Target, a putative regulatory protein: MAINDNINKILRDRDLKAWKLAKEIGVDSGNLYAILRGENKNPTIDTLIKIADYLDITLDELVGR

Starting antibody Fv: VH: QVQLQESGPGLVKPSQTLSLTCSFSGFSDPTSGMDVGWIRQPSGKGLEWLAHIYGNGDTNYNPSLKSRLTISKDTSKNQVSLKITSVTAADTAVYFCAHLDDETLTFAYWGQGTLVTVSS VL: DIQMTQSTSSLSASVGDRVTITCRASQSINNMLNWYQQKPGKAVKLLIYYASSLQSGVPSRFSGSGSGTDYTLTISSLQQEDFATYFCQQGSSGTFTFGQGTKLEIK

Folding the sequences together gives this model.
């Protein structure tokens, strides 16, 4: 499963809005939405860590391994 | 059918507080209808975003105007309000409310606007 | 804050022409760029979101393109009802800013 598909599934399962995620982890909406739409296939490790920490999951869970 | 309508005082004196209300209807989910932003347009000029509020109560403000703006909601009345303190002639404009689509970050549906004139 | 510039404030064209309106952001906005149409006495309409996605109910003669800092709105065959002012707007930074507008006049 591609990273954007996995993140979108987690957001859907938790009824968590993309704008809220961007706000809470301190990432520009444009940067996060590019990841979620699959345009940015190589997010920085710092961004992935912020997402995983907020969602309280491991990086392995985030990237789908 | 989604509809938004602005209500305002028409005329406000300098230094007073301008109060605006957006009434909306036609959303199948009342929470979705509370995602509302305010945009203004001075005569013959462009559009300026002022503030928006989400259904969960989170707010964002235009940084250049933040100290004078308060956006709030009344869920029981399906209304969102904006207050602008210490108005001057520069605040004369048509004021629009619009529904914010949180998936695309767009203003998808707009009211027709209400003119507010700041004059002695 | 991200500034949006529409360098052309007014342009004239004839029915049937292809018209292009440009918009430049002061920094990259990751295609979080929307286009709106404003006609006198009418509510503002969303035309294009996310740089190139056509809003439901908008005629297919409207299209959007661009990336990074440079974006365009194209009307492939101008119609009489397309006389309006067109605004771009960014949504990338958590705030929203609009371009100054481009007024399209039909000869």
């Amino acid at each position: 499963m591609a990273i954007n598909d996995n993140i979108n599934k987690i957001l859907r399962d938790r009824d968590l809005k993309a704008w809220k995620l961007a706000k809470e982890i301190g990432v520009d909406s444009g940067n996060l939405y590019a990841i979620l739409r699959g345009e940015n296939k190589n997010p920085t490790i710092d961004t992935l860590i912020k997402i995983a920490d907020y969602l309280d999951i491991t990086l392995d869970e985030l990237v789908g391994r | 059918q989604v509809q938004l309508q602005e209500s305002g005082p028409g005329l406000v004196k300098p230094s007073q507080t301008l109060s605006l209300t957006c009434s909306f209807s036609g959303f199948s989910d009342p929470t979705s209808g509370m995602d509302v932003g305010w945009i203004r347009q001075p005569s013959g000029k462009g559009l300026e975003w002022l503030a928006h509020i989400y259904g969960n109560g989170d707010t964002n403000y235009n940084p250049s105007l933040k100290s004078r703006l308060t956006i709030s909601k009344d869920t029981s009345k399906n209304q969102v309000s904006l207050k602008i303190t210490s108005v001057t002639a520069a605040d004369t404009a048509v004021y629009f409310c619009a529904h914010l689509d949180d998936e695309t970050l767009t203003f998808a549906y707009w009211g027709q606007g209400t003119l507010v004139t700041v004059s002695s | 804050d991200i500034q949006m510039t529409q360098s052309t404030s007014s342009l004239s064209a004839s029915v049937g022409d292809r018209v292009t309106i440009t918009c430049r952001a002061s920094q990259s906005i990751n295609n979080m760029l929307n286009w709106y149409q404003q006609k006198p006495g009418k509510a503002v309409k969303l035309l294009i979101y996310y740089a190139s996605s056509l809003q439901s109910g908008v005629p297919s003669r409207f299209s959007g393109s661009g990336s990074g800092t440079d974006y365009t709105l194209t009307i492939s065959s101008l119609q009489q009802e397309d006389f309006a002012t067109y605004f771009c707007q960014q949504g990338s930074s958590g705030t929203f800013t609009f371009g100054q507008g481009t007024k399209l006049e039909i000869k």

The site was largely helical. One stretch of the target presented Trp19 among Lys17, Lys20, Lys23 and Glu24. A second ran from Asp28 through the small residues Ser29 and Gly30 to Tyr33, Arg37 and Glu39. All structures and outcomes described here were computed, not measured. Binder residues are marked VH or VL and numbered sequentially along each chain.

In the starting model, VH Tyr54, Asn56 and Asp58 of CDR-H2 gathered around target Trp19, and VH Asp58 also paired with target Lys20. CDR-H3 reached target Lys17, Trp19 and Tyr33. The VL loops covered the second stretch, from target Ser29 to Glu39. Each design was made from, and compared with, the best one so far, called the incumbent.

## Design 1

VH Asp102Leu + VL Tyr50Glu changed two loops. VH Asp102 had formed a salt bridge with target Lys17, lain against Trp19 and hydrogen-bonded to Tyr33 through its backbone. VL Tyr50 had made packing contacts and hydrogen bonds with target Arg37 and Glu39. The predicted effect was strongly negative, and no reliable complex emerged. Lost polar contacts or a new acid near target Glu39 may have contributed, but the two mutations could not be separated.

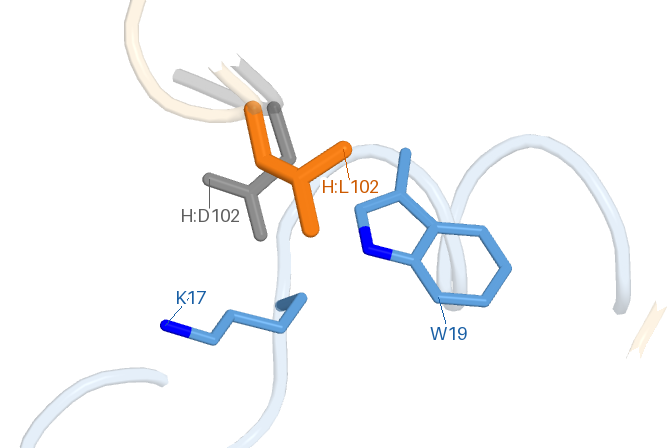
VH Asp102Leu, with the old side chain in gray, the new one in orange, and target Lys17 and Trp19 in blue. The close-ups each come from a single predicted structure, whose polar contacts are dashed; only those that persist from model to model count as bonds in the text.

## Design 2

VL Ser92Leu altered a CDR-L3 residue whose backbone hydrogen-bonded to the backbone of target Ser29 and Gly30. It had a large negative predicted effect, and the binder could not be placed with confidence. Leucine can in principle make the same main-chain bonds, so the contacts did not explain the loss.

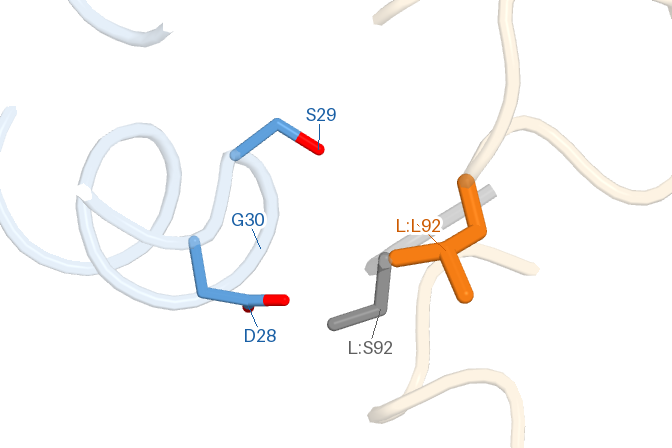
VL Ser92Leu beside target Asp28, Ser29 and Gly30.

## Design 3

In CDR-L1, VL Met32Tyr replaced a side chain that rested on target Tyr33. The prediction was strongly negative and gave no dependable binding geometry. Methionine is slender and flexible, and a rigid aromatic ring probably could not fit the same space.

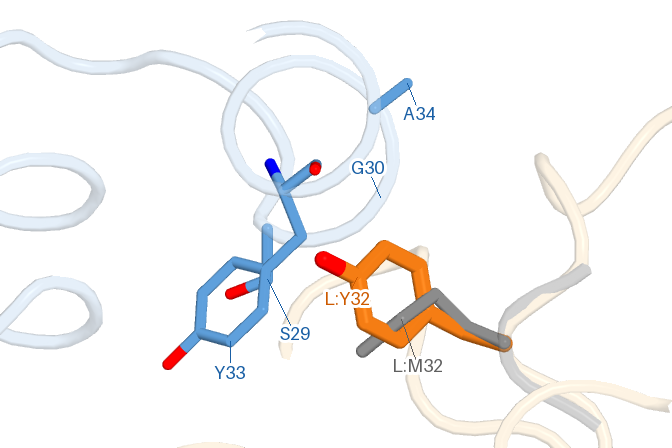
VL Met32Tyr with target Ser29, Gly30, Tyr33 and Ala34.

## Design 4

VH Glu103Asp + VL Gly91Ser changed two residues that only grazed the target, at Tyr33 and Ser29 respectively. The predicted effect was positive, and both mutations were carried forward. The new residues made equally marginal contact, leaving the gain unexplained. A shorter acid or the replacement of a flexible glycine might have steadied a loop, but neither was tested alone.

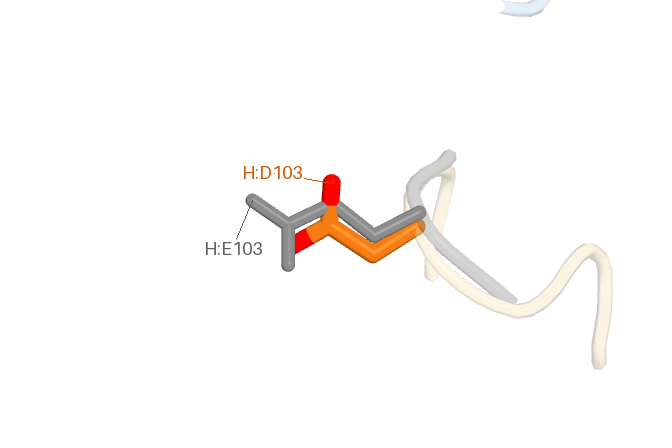
VH Glu103Asp in CDR-H3.

## Design 5

VH Tyr54Leu exchanged the CDR-H2 ring that lay against target Trp19 for an aliphatic side chain. The predicted effect was negative by a wide margin. Leucine still reached the tryptophan, and VH Leu105 gained contact with it too. Hydrophobic contact alone therefore seemed insufficient, perhaps because a flat ring matches the indole better than a branched chain does.

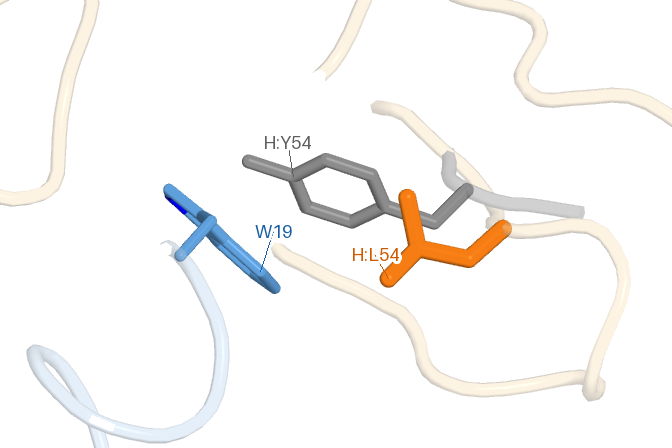
VH Tyr54Leu next to target Trp19.

## Design 6

VL Met32Tyr was tested in the design 4 background, where the methionine touched target Gly30 as well as Tyr33. Again the predicted effect was strongly negative, with no trustworthy model of the complex. The mutations in CDR-H3 and CDR-L3 had apparently made no room for the ring.

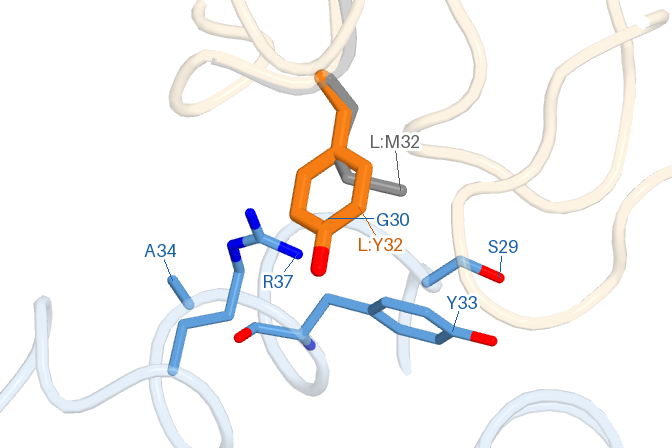
VL Met32Tyr among target Ser29, Gly30, Tyr33, Ala34 and Arg37.

## Design 7

VH Asn56Asp placed a charge on a CDR-H2 residue that leaned on target Trp19. This design became the incumbent, with a positive predicted effect. The aspartate kept the tryptophan contact and added a salt bridge to target Lys20. Nearby, target Lys23 gained a salt bridge from VH Asp58 and a hydrogen bond from the backbone of VH Thr59. Aspartate has nearly the shape of asparagine, so it likely complemented this lysine-rich helix without disturbing the packing.

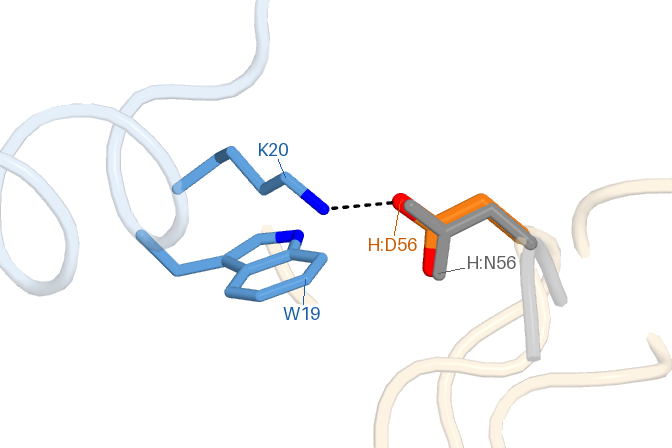
VH Asn56Asp with target Trp19 and Lys20.

## Design 8

In VH Asp102Ser + VL Ser92Tyr, the original aspartate had engaged target Lys17, Trp19 and Tyr33, and the original serine the backbone of target Ser29 and Gly30. The predicted effect was neutral, so the incumbent stayed. VH Ser102 kept only the backbone bond to target Tyr33. VL Tyr92 preserved its main-chain bonds and added packing against target Asp28, Gly30 and Asn31, while the CDR-L1 contacts shifted. A gain may have offset a loss, or both mutations may have mattered little.

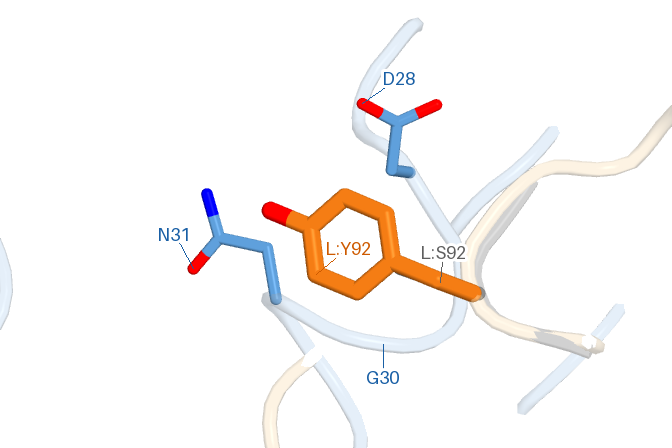
VL Ser92Tyr alongside target Asp28, Gly30 and Asn31.

## Design 9

VL Met32Tyr was introduced into design 7, in which the methionine contacted target Tyr33. A large negative predicted effect followed, and the binder again found no well-defined position. The same result in three backgrounds suggested a local problem of fit that the added CDR-H2 salt bridges could not overcome.

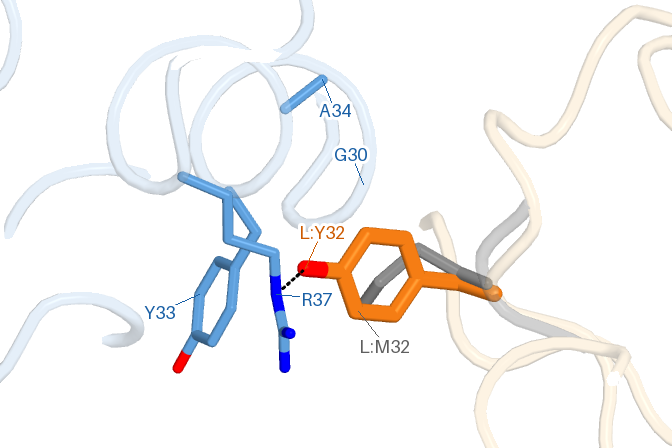
VL Met32Tyr near target Gly30, Tyr33, Ala34 and Arg37.

## Design 10

VL Gln27Tyr + VL Tyr50Arg replaced a CDR-L1 glutamine that brushed target Asp28 and a CDR-L2 tyrosine that lay against target Arg37. The prediction was essentially unchanged, and neither mutation was kept. VL Tyr27 remained peripheral, and VL Arg50 still packed against target Arg37 despite their like charges. VL Ser92 gained a hydrogen bond to the backbone of target Gly30. VL position 50 appeared tolerant, although compensation within the pair could not be excluded.

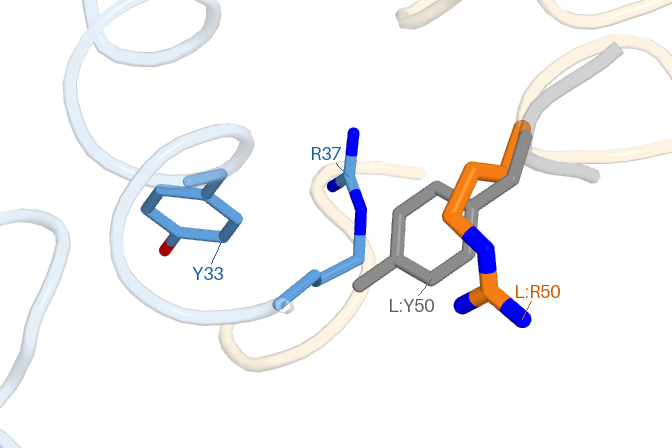
VL Tyr50Arg with target Tyr33 and Arg37.

## Design 11

VL Gly94Thr added a side chain at a CDR-L3 position that had no persistent contact with the target. Its predicted effect was positive, making this the new incumbent. The threonine made no lasting contact either, so direct interaction did not account for the gain. A β-branched residue restricts the backbone far more than glycine and may have helped hold the loop bearing VL Ser92 in shape.

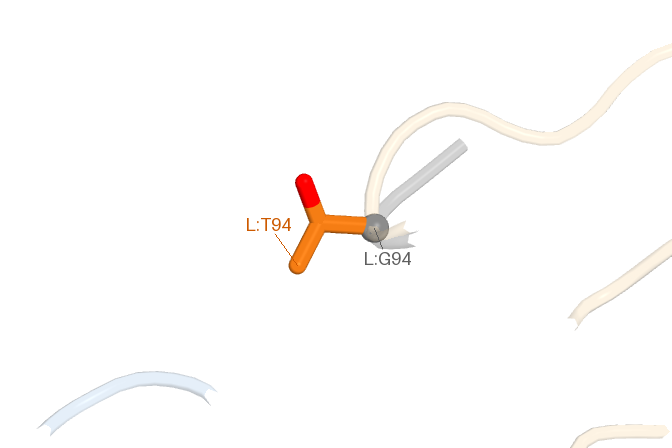
VL Gly94Thr in CDR-L3.

## Design 12

VL Met32Gly removed the side chain that met target Tyr33. Here the predicted effect was negative. Glycine made no steady target contact, VL Asn30 traded its hydrogen bond to target Asn31 for packing, and VL Asn31 gained a hydrogen bond to target Glu39. The incumbent's salt bridge between VH Asp103 and target Lys17 also disappeared. The methionine's packing seemed useful, although an empty space cost less than a tyrosine had.

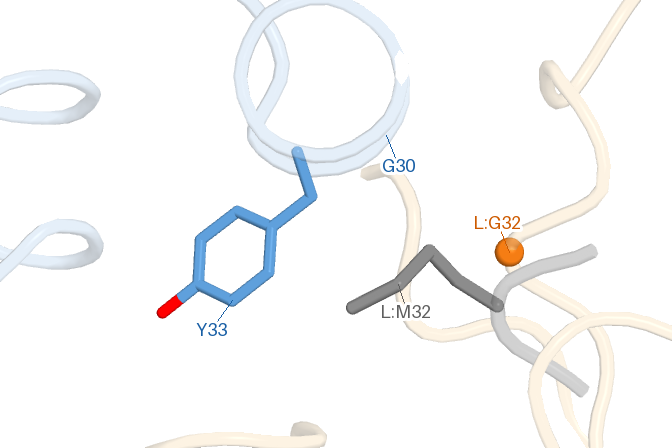
VL Met32Gly beside target Gly30 and Tyr33.

## Design 13

VH Tyr54Pro substituted proline for the aromatic partner of target Trp19. The computed effect was sharply negative. Proline did not engage the target, VH Asp56 and Asp58 both lost their packing against the tryptophan, and VH Asp58 no longer lay against target Lys23. Beyond removing the aromatic ring, the constrained proline backbone probably distorted CDR-H2.

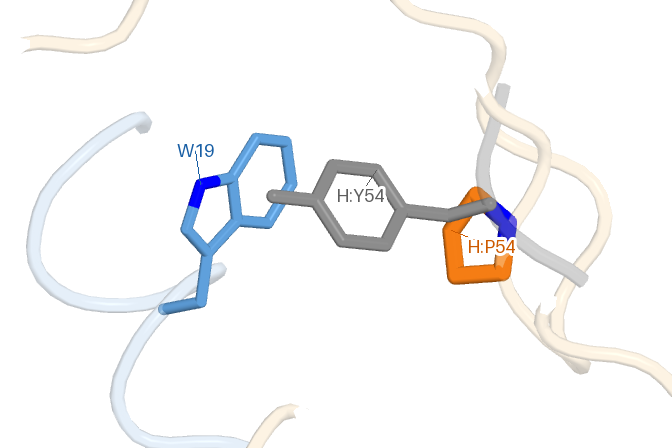
VH Tyr54Pro with target Trp19.

## Design 14

VH Asp102Thr removed the charge from a CDR-H3 residue that touched target Trp19 and formed a salt bridge with Lys17. With a neutral predicted effect, it was not adopted. Threonine retained the tryptophan contact and made a backbone hydrogen bond to target Tyr33, while the salt bridges from VH positions 102 and 103 to target Lys17 were both lost. Those ion pairs apparently contributed little net benefit, as is common at protein surfaces.

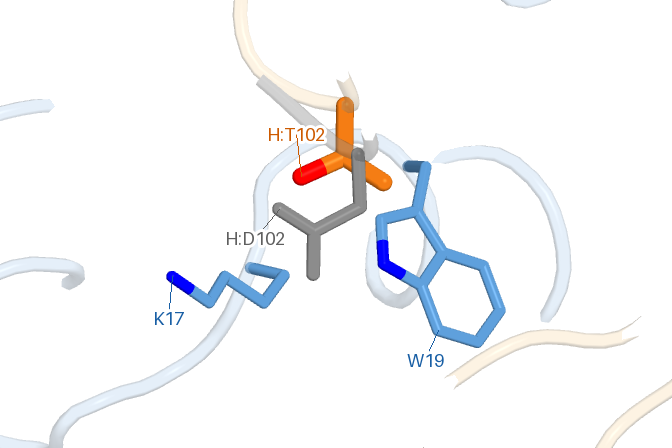
VH Asp102Thr near target Lys17 and Trp19.

## Design 15

VH Leu105Trp enlarged the CDR-H3 residue that contacted both target Trp19 and Tyr33. The predicted effect was large and negative, and no convincing complex was obtained. The space bounded by the two target rings probably suited leucine but was too tight for an indole.

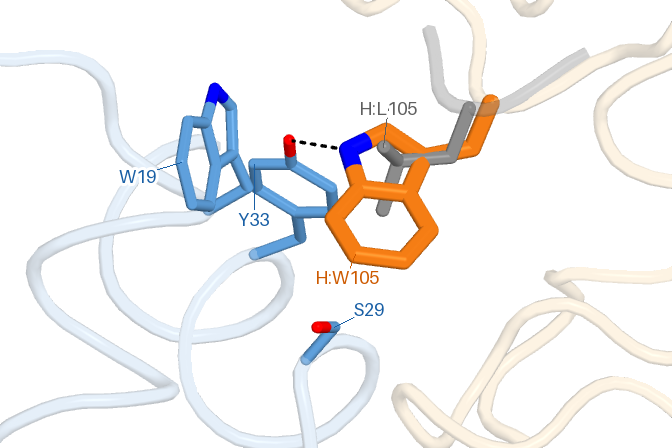
VH Leu105Trp with target Trp19, Ser29 and Tyr33.

## Design 16

VL Ser91Ala deleted the hydroxyl of the serine introduced in design 4, which lay just within reach of target Ser29. No appreciable effect was predicted, and serine was retained. Alanine made similarly faint contact. If this position had contributed to the earlier gain, having a small side chain in place of glycine likely mattered more than the hydroxyl.

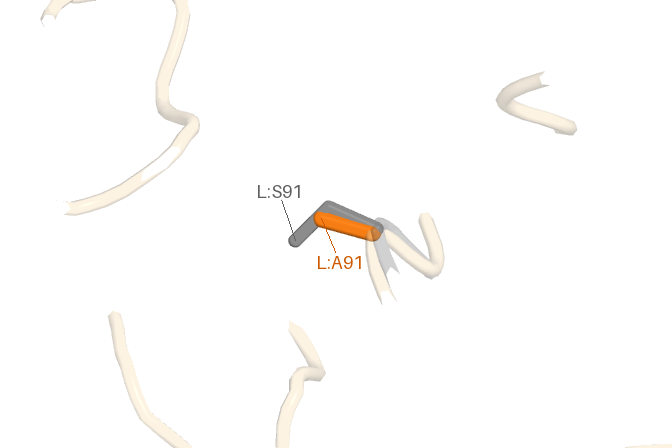
VL Ser91Ala in CDR-L3.

## Design 17

VH Thr59Trp put a bulky ring on a CDR-H2 residue whose backbone hydrogen-bonded to target Lys23. The incumbent remained, as the predicted effect was neutral. Tryptophan preserved the bond and added no contact, suggesting that this side chain pointed away from the target.

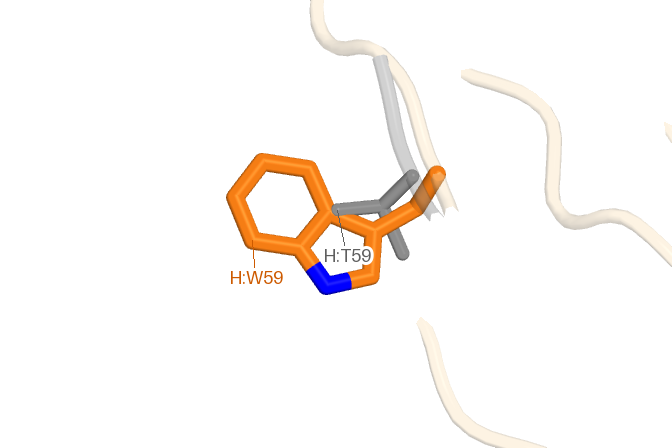
VH Thr59Trp in CDR-H2.

## Design 18

VL Ser92Arg + VL Ser93Tyr enlarged adjacent CDR-L3 residues. The first had bonded to the backbone of target Ser29 and Gly30, and the second had scarcely reached target Asp28. Together they had a strongly negative predicted effect. The main-chain bonds survived, and both new side chains packed against target Asp28, with the arginine forming a salt bridge. However, VH Asp102 lost its packing and VH Asp103 its salt bridge with target Lys17, and VL Asn30 no longer rested on target Gly30. The added bulk may have shifted the Fv, though neither mutation could be blamed alone.

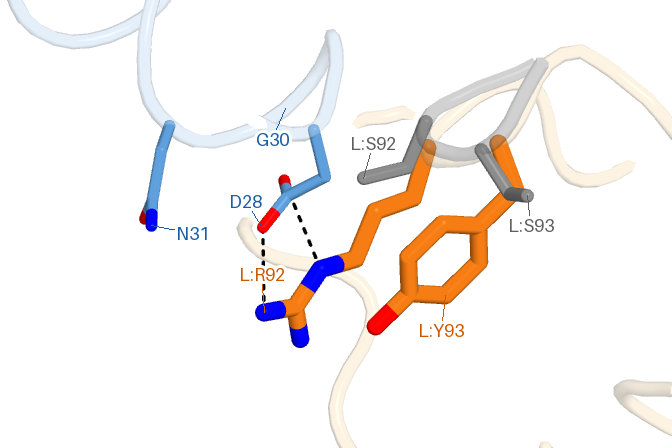
VL Ser92Arg + VL Ser93Tyr with target Asp28, Gly30 and Asn31.

## Final design and target preferences

Design 11 was the best overall and was predicted to be far better than the start. It carried VH Asn56Asp + VH Glu103Asp + VL Gly91Ser + VL Gly94Thr.

Final sequence: VH: QVQLQESGPGLVKPSQTLSLTCSFSGFSDPTSGMDVGWIRQPSGKGLEWLAHIYGDGDTNYNPSLKSRLTISKDTSKNQVSLKITSVTAADTAVYFCAHLDDDTLTFAYWGQGTLVTVSS VL: DIQMTQSTSSLSASVGDRVTITCRASQSINNMLNWYQQKPGKAVKLLIYYASSLQSGVPSRFSGSGSGTDYTLTISSLQQEDFATYFCQQSSSTTFTFGQGTKLEIK

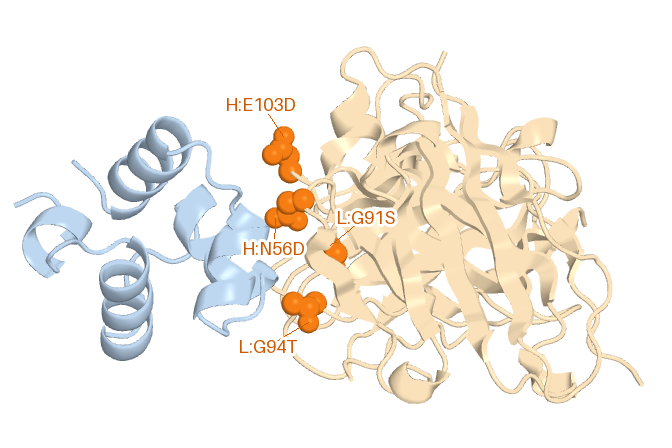
The final complex, with the target in pale blue, the binder in pale orange, and side chains that differ from the start as orange spheres.

The predictions favored a close fit around the target's two aromatic residues. Target Trp19 was best served by an aromatic ring at VH Tyr54, target Tyr33 by the flexible VL Met32, and the space between them by the medium-sized VH Leu105. Acidic side chains suited target Lys20 and Lys23, which paired with VH Asp56 and Asp58, although only the former was tested by mutation. Charge pairing with target Lys17 appeared dispensable.

In CDR-L3, the favored arrangement kept the main-chain bonds from VL Ser92 to target Ser29 and Gly30, flanked by serine or alanine at VL 91 and threonine rather than glycine at VL 94. VH 59 and VH 102 each tolerated a substitution, as did VL 27 and VL 50 when changed together.

The predictions disfavored leucine or proline at VH 54, tryptophan at VH 105, and tyrosine or glycine at VL 32. They also argued against VL Ser92Leu and the pairs VH Asp102Leu + VL Tyr50Glu and VL Ser92Arg + VL Ser93Tyr. Overall, they rewarded modest changes that preserved packing, matched the charge of the lysine-rich helix and possibly steadied the loops.